# A nanobody against prefoldin subunit beta

The target is prefoldin subunit beta from Aquificota, or possibly one domain of it. The binding site is mostly helical, with exposed leucines set among polar and charged side chains.

Target sequence: MNNQPTLSESLVLQLQLVRAELEQLERVKEFLKKLEPGRKIYINLGEVMAESNYLEAMQYLEEKEKELRALLLELESKVSASQFKV

Starting nanobody: QVQLQESGGGLVQAGGSLRLTCALSERPSRSSALGWFRQPPGKEREFVASLLWRDGSTHYTDSVKGRFTISRDNAENTLYLQMNSLKTEDTAVYYCAAFRLSLGLGAKLYEYWGQGTQVTVSS

Modelled complex:
């Protein structure tokens, strides 16, 4: 017996989470723009923390934002497809 | 890795109240969304309520607004669903779920589900 939910019903939480993370990324980028020059910056890569600098950190955040926006579009497309099946 | 266990289900008369509990095996990350889903008899599982762990903001499906409250206890890694003014249409198996977003080498979504707890509302 398969008790797992369908993909469409779980999309609500996934959308809420991805949208919230995009907002958080924007707040982090604004914080970095106001940081004193020369302050140490670290990026959390999951398994390690890497020392970085302003330019590298901004590039990293922009890359993650691009990935999240792509994921958001994918999720929004699935919601539209699910609505047509109802 | 994250395990979720629901409890607090049971039989209750219409108009009554019940509180569901979801125990998590570890503290949710800030990039997590937690929620309750339910599967009524003979129907597909549906969204009930959610909570974003970072700021505690909540969302509800329309049919439960004003009657159900999702909340958390950070100290005990616990999610709650307070259900008031219960109706027979609230009869379902209720599931706790957690979604975590990881940004390491690429954006990935992870989902974790509990086994469910039965809520039965009698007229």
């Amino acid at each position: 017996m398969n008790n797992q939910p369908t993909l469409s019903e779980s999309l609500v939480l996934q959308l809420q989470l991805v949208r919230a993370e995009l907002e958080q990324l924007e707040r982090v980028k604004e914080f970095l723009k106001k940081l004193e020059p020369g302050r140490k910056i670290y990026i959390n890569l999951g398994e390690v923390m890497a020392e970085s600098n302003y330019l590298e950190a901004m590039q990293y955040l922009e890359e993650k934002e691009k990935e999240l926006r792509a994921l958001l579009l994918e999720l929004e497309s699935k919601v539209s497809a699910s609505q047509f099946k109802v | 890795q994250v395990q979720l266990q629901e409890s607090g289900g049971g039989l209750v008369q219409a108009g009554g109240s019940l509180r569901l509990t979801c125990a998590l095996s570890e503290r949710p990350s800030r990039s997590s969304a937690l929620g309750w889903f339910r599967q009524p008899p003979g129907k597909e599982r549906e969204f009930v309520a959610s909570l974003l762990w970072r700021d505690g903001s909540t969302h509800y499906t329309d049919s439960v607004k004003g009657r159900f409250t999702i909340s958390r206890d950070n100290a005990e890694n616990t999610l709650y669903l307070q259900m008031n003014s219960l109706k027979t249409e609230d009869t379902a198996v209720y599931y706790c779920a957690a979604f975590r977003l990881s940004l390491g080498l690429g954006a990935k979504l992870y989902e974790y589900w509990g086994q469910g707890t039965q809520v039965t509302v009698s007229s």

All structures and binding outcomes here are computer predictions, not measurements. Numbering is sequential along each chain, with no antibody scheme applied. Each mutant is made from, and compared with, the current lead, which is initially the starting nanobody.

## CDR2 and the flanking loops

In the binder's CDR2, R54 forms a salt bridge with target E21 and rests against Q24, while L105 in CDR3 grazes target K64. Is R to K at position 54, together with L to P at position 105, beneficial, detrimental or neutral?

Detrimental, the prediction says. K54 trades the salt bridge for a hydrogen bond to the backbone of target A20, and sits near the like charge of target R27. P105 skims target E67, whose backbone partner shifts from binder A107 to G106. Poorer charge pairing is a plausible cause, but proline may also contribute.

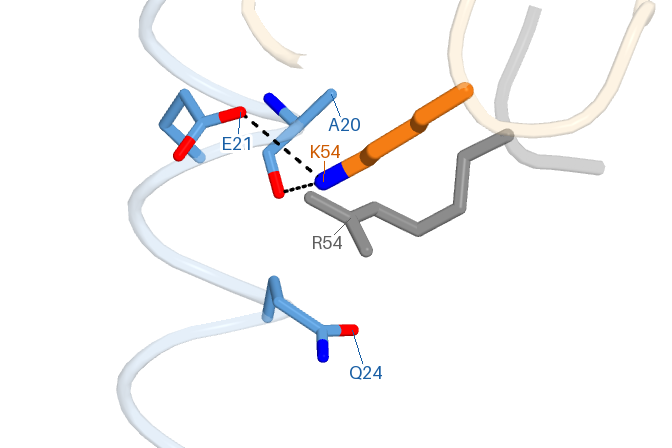
R to K at position 54 near target A20, E21 and Q24, with the old side chain gray, the new one orange and target residues blue. Throughout, dashed lines are the polar contacts of just the one model drawn; the discussion ignores those that don't recur across predictions.

The binder's L34 in CDR1 grazes target L13, and L109 in CDR3 lies against target Q14 and L71. Do L to D at position 34 and L to W at position 109 leave binding unchanged?

No, predicted binding goes down. W109 meets target Q14, L17 and V18 but leaves L71, and binder L101 loses target L68. A new hydrogen bond from binder E111 to Q14 apparently cannot compensate. D34 still grazes L13, and its charge could share the blame.

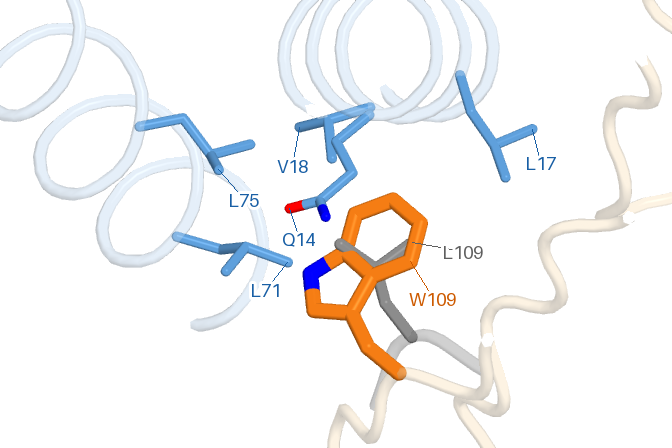
L to W at position 109, with target Q14, L17, V18, L71 and L75.

The binder's L52 in CDR2 leans on target Q16. If we swap L to N at position 52, does the binder hold on any differently?

Yes, it is predicted to lose hold. N52 only brushes target L17 and A20. CDR3 gains contacts, but in the framework R45 loses its salt bridge to target E9 and F47 leaves target V12, suggesting a less favorable seating.

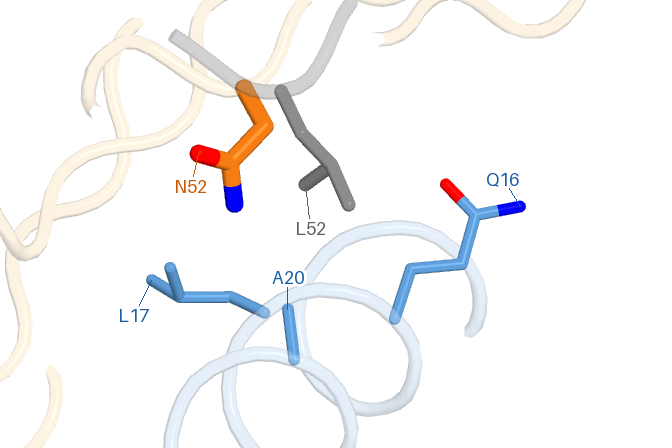
L to N at position 52, with target Q16, L17 and A20.

Nearby, the binder's S50 touches target L13 and hydrogen-bonds to Q16. With S to T at position 50, is binding tightened or loosened?

Loosened, by the look of the model. T50 keeps L13 but drops the hydrogen bond, and binder R45 again loses its salt bridge to target E9. The extra methyl group may nudge the binder out of position.

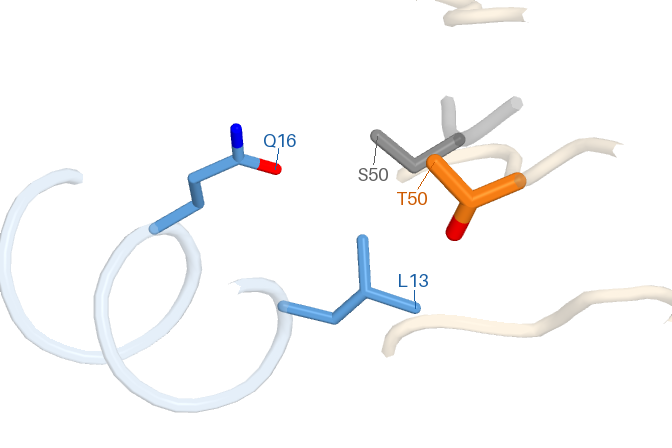
S to T at position 50, with target L13 and Q16.

In CDR1, the binder's S31 hydrogen-bonds to target E21. Does S to G at position 31 gain or lose affinity?

Neither: predicted affinity is about the same, and the lead stays. G31 hardly reaches target L17 and E21, while binder L101 picks up target V18. The hydrogen bond seems dispensable.

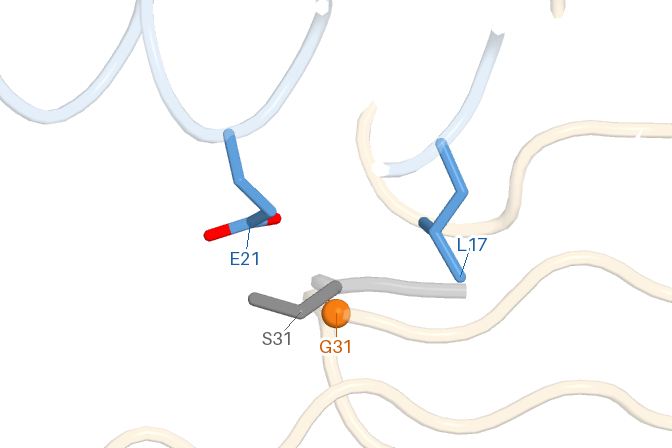
S to G at position 31, with target L17 and E21.

## Around target L17 and K64

The binder's G106 in CDR3 lightly touches target K64 and E67. Would you label G to S at position 106 beneficial, detrimental or neutral?

Beneficial in the prediction, so this mutant becomes the current lead. S106 touches the same residues just as lightly, but binder L103 now settles against K64. Replacing a flexible glycine may steady the loop.

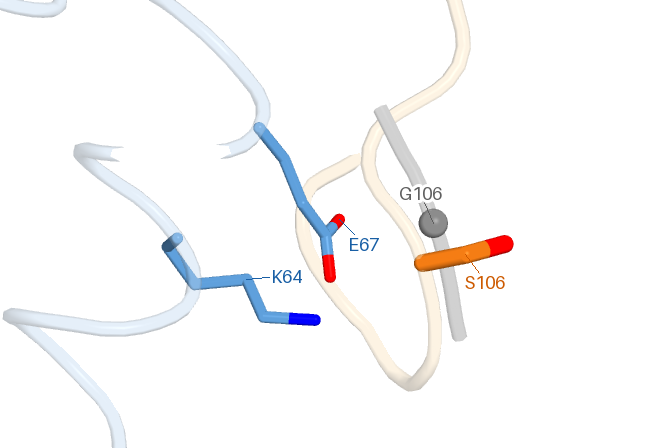
G to S at position 106, with target K64 and E67.

The binder's R100 in CDR3 just grazes target L17. Does R to E at position 100 leave binding unchanged?

Yes, computed binding is essentially unchanged, and the mutation is not kept. E100 also only grazes L17. Without a charged partner on the target, the sign of this charge probably matters little.

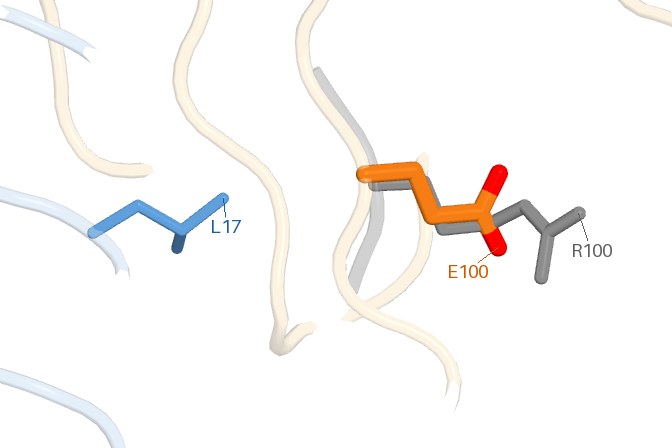
R to E at position 100, with target L17.

In the current lead, binder L52 only brushes target L17 and A20. If we swap L to H at position 52, is the hold any different?

Not really: the predicted hold is much as before, and leucine stays. H52 skims L17, and binder L103 gains target E21. Histidine may retain useful bulk that asparagine lacks, though these light contacts cannot settle the matter.

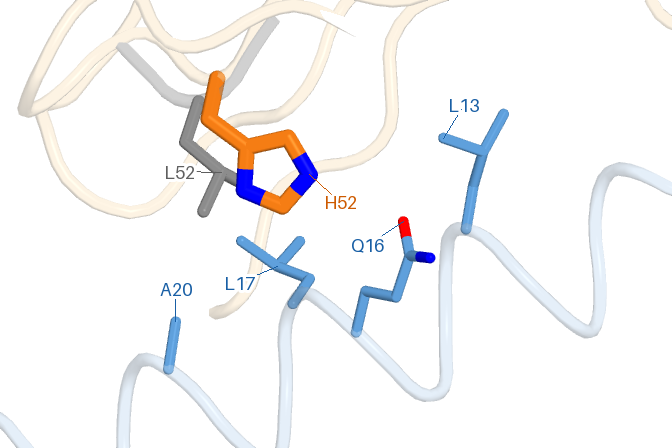
L to H at position 52, with target L13, Q16, L17 and A20.

The binder's L101 in CDR3 nestles among target L17, E21 and L68. With L to K at position 101, is binding tightened or loosened?

Greatly loosened, according to the model, which cannot place this mutant reliably. Although E21 is close, putting a charge between two leucines is likely to be costly.

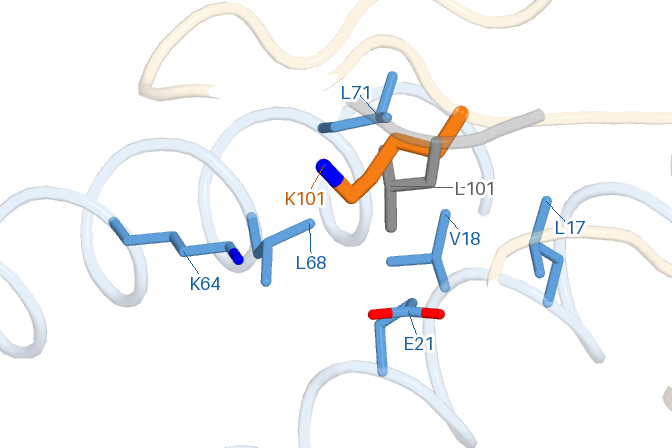
L to K at position 101, with target L17, V18, E21, K64, L68 and L71.

The binder's S106 makes only glancing contact with target K64 and E67. Does S to V at position 106 gain or lose affinity?

Neither, as computed, so serine remains. V106 makes the same glancing contacts. The earlier gain therefore seems to come from replacing glycine more than from serine's hydroxyl.

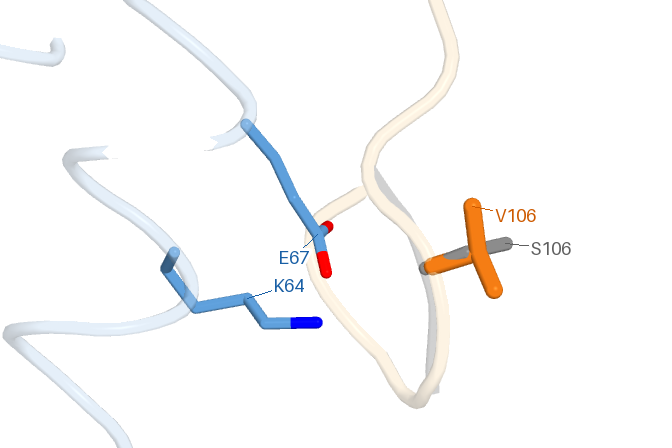
S to V at position 106, with target K64 and E67.

In the current lead, binder L105 rests on target L45, and its backbone hydrogen-bonds to target K64. Which label fits L to N at position 105: beneficial, detrimental or neutral?

Detrimental, by prediction. N105 loses both contacts and merely skims target E67. Backbone hydrogen bonds from binder G104 to target Y60 and binder A107 to E67 also disappear, despite new packing by A107 and binder L109. The leucine probably holds this stretch of loop in register.

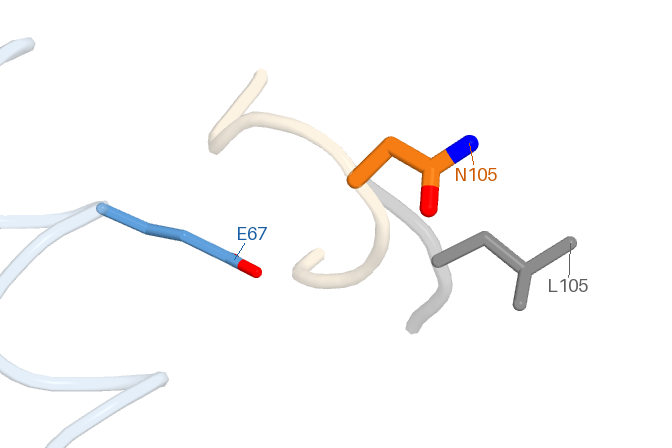
L to N at position 105 near target E67, with the old binder laid onto the new pose.

## From target E21 across the CDR3 footprint

The binder's R30 in CDR1 scarcely reaches target E21. Does R to G at position 30 leave binding unchanged?

Yes, modelled binding is about the same, and the lead stands. G30 has no lasting contact with the target, so the arginine was probably contributing little.

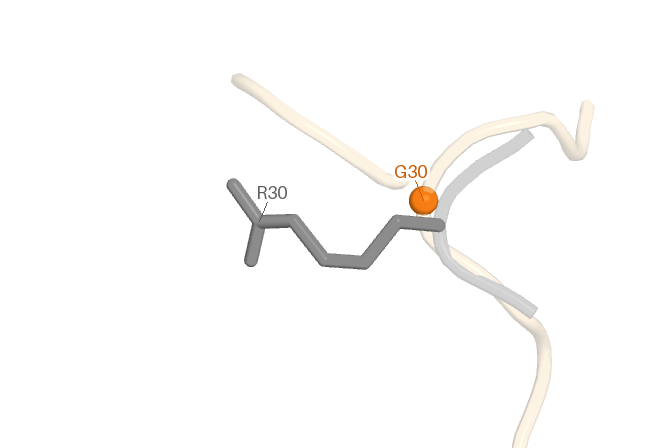
R to G at position 30, with no target residue close enough to draw.

Binder R54 pairs with target E21 and touches Q24, while F99 in CDR3 covers target S10, L13 and Q14. With R to K at position 54 and F to Y at position 99, does the binder hold on differently?

Yes, it is expected to lose hold. K54 hydrogen-bonds to Q24, but again gives up the salt bridge and approaches target R27. Y99 loses S10. Both K54 mutants fare worse, which casts suspicion on lysine, although neither isolates it.

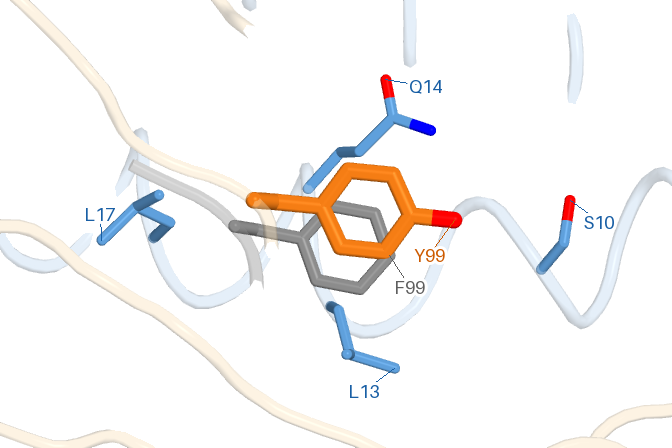
F to Y at position 99, with target S10, L13, Q14 and L17.

Binder L101 still sits among target L17, E21 and L68. With L to F at position 101, is binding tightened or loosened?

Sharply loosened in the prediction. F101 keeps all three partners and adds target L71, so the contacts do not explain the drop. Alongside the lysine result, this suggests that the site needs leucine's shape as well as its hydrophobicity.

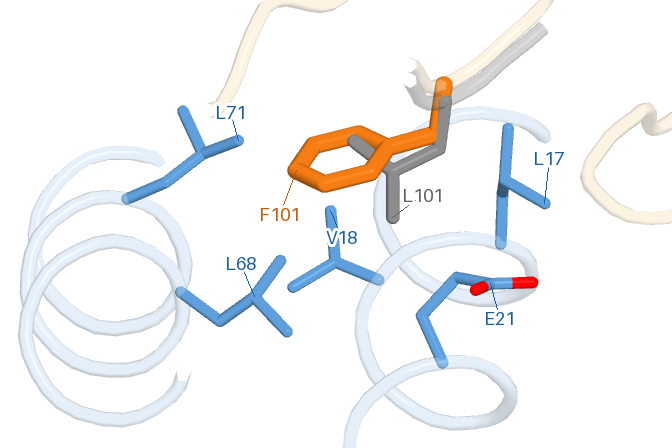
L to F at position 101, with target L17, V18, E21, L68 and L71.

Binder R30 grazes target E21, and the backbone of A107 in CDR3 hydrogen-bonds to target E67. Do R to S at position 30 and A to V at position 107 gain or lose affinity?

The mutant gains predicted affinity, and both mutations enter the current lead. V107 keeps the hydrogen bond and adds packing against target E67 and L68, while S30 makes no persistent contact. Valine is the likelier contributor, though it is not tested alone.

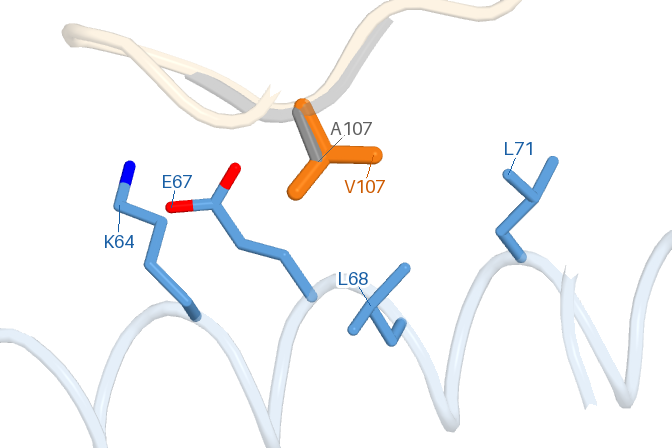
A to V at position 107, with target K64, E67, L68 and L71.

Binder F99 covers target S10, L13 and Q14, and the backbone of G104 hydrogen-bonds to target Y60 and K64. Is F to T at position 99, with G to I at position 104, beneficial, detrimental or neutral?

Strongly detrimental in the model, which finds no trustworthy arrangement for the complex. Isoleucine may block a backbone shape that glycine allows, or threonine may be too polar beside L13. The two effects cannot be separated.

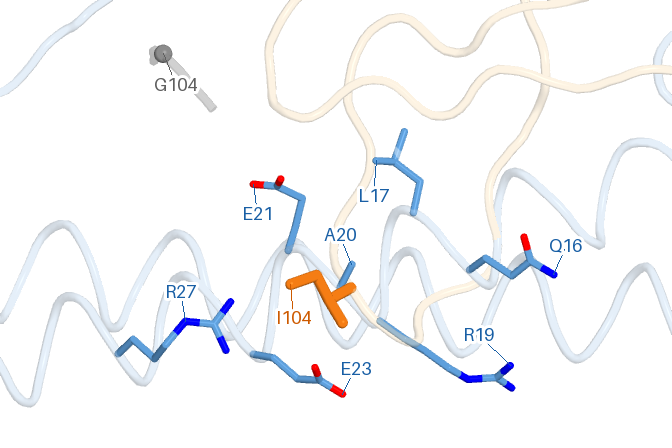
G to I at position 104, with the mutant laid onto the earlier design's pose and target Q16, L17, R19, A20, E21, E23 and R27 drawn.

## The surface around target L13 and L17

Binder S50 touches target L13 and hydrogen-bonds to Q16. Does S to A at position 50 leave binding unchanged?

Yes, predicted binding holds roughly level, and serine stays. A50 keeps L13 without the hydrogen bond. Binder A33 gains L13 and L52 leaves Q16, while binder F47 trades target V12 and L13 for a backbone hydrogen bond to E9. Threonine's earlier cost thus looks more like a matter of bulk than of the missing bond.

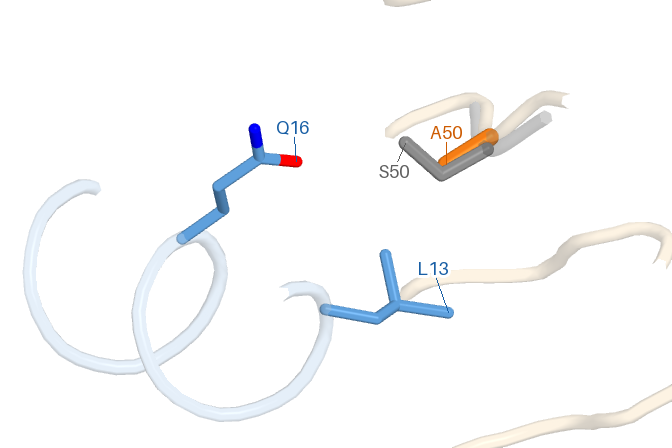
S to A at position 50, with target L13 and Q16.

Binder A33 in CDR1 touches target L17, while V107 fits against target E67 and L68 and bonds to E67 through its backbone. With A to V at position 33 and V to K at position 107, is the hold any different?

Yes, the predicted hold is far weaker. V33 reaches target L13 as well as L17, but K107 only skims target E67 and L71. Binder L101 loses L68, G104 loses its bond to target Y60, and L52 moves from target Q16 to A20. Lysine may unseat CDR3 despite the nearby glutamate, though V33 could also be responsible.

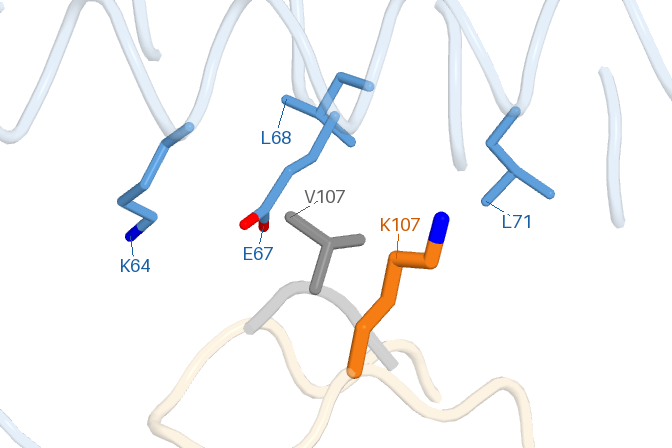
V to K at position 107, with target K64, E67, L68 and L71.

Binder F99 spans target S10, L13 and Q14. With F to V at position 99, is binding tightened or loosened?

Tightened, by the model's account, and this mutant becomes the current lead. V99 keeps L13 and Q14 and exchanges S10 for L17. Binder E111 now hydrogen-bonds to S10 and binder L109 meets target L71. Binder A33 moves from L17 to L13, which F47 and S50 release. A compact hydrophobic side chain seems to let the surfaces settle together better than the ring does.

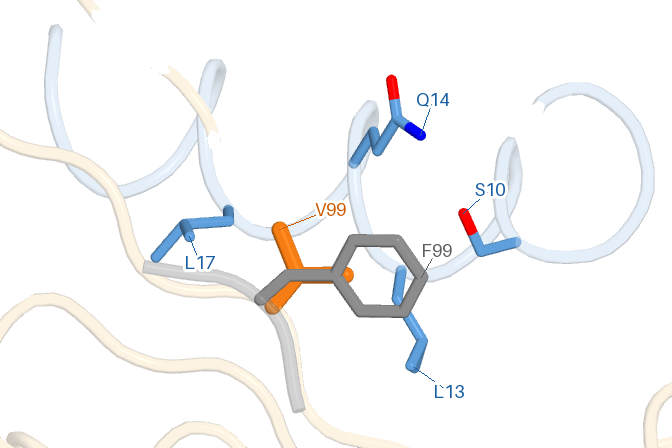
F to V at position 99, with target S10, L13, Q14 and L17.

## What this target wants

The best design overall carries R to S at position 30, F to V at position 99, G to S at position 106 and A to V at position 107. It is predicted to bind far better than the starting nanobody, with a confidently modelled interface.

Final nanobody: QVQLQESGGGLVQAGGSLRLTCALSERPSSSSALGWFRQPPGKEREFVASLLWRDGSTHYTDSVKGRFTISRDNAENTLYLQMNSLKTEDTAVYYCAAVRLSLGLSVKLYEYWGQGTQVTVSS

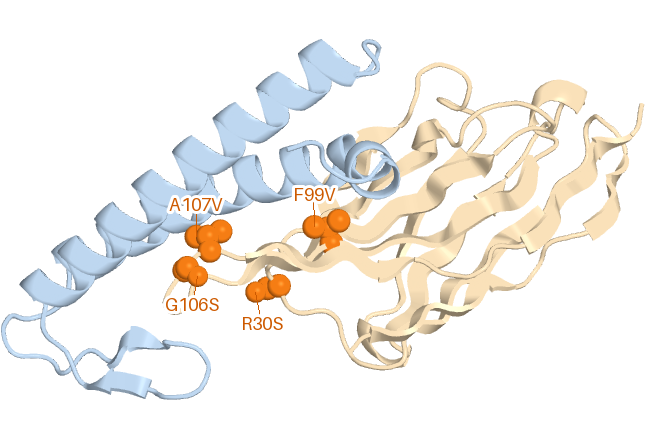
The final complex, with the target pale blue, the binder pale orange and side chains that differ from the start as orange spheres.

The predictions favor an interface carried by aliphatic side chains in CDR3. Binder V99 covers target L13, Q14 and L17, and L101 links target L17 and V18 to L68. Binder L105 meets target L45, V107 meets L68, and L109 meets L71. Backbone hydrogen bonds from binder positions 104, 105 and 107 to target Y60, K64 and E67 appear to secure the loop, with glycine retained at 104 and serine or valine preferred at 106.

Around this core, they favor keeping the binder's arginines at 45 and 54, paired with target E9 and E21, and a small residue at 50. Binder positions 30, 31 and 100 tolerate the changes tried.

The clearest choices to avoid are lysine or phenylalanine at 101, asparagine at 52 or 105, and threonine at 50. Lysine at 54 or 107, isoleucine at 104 and tryptophan at 109 are also suspect, though each is seen only alongside another mutation.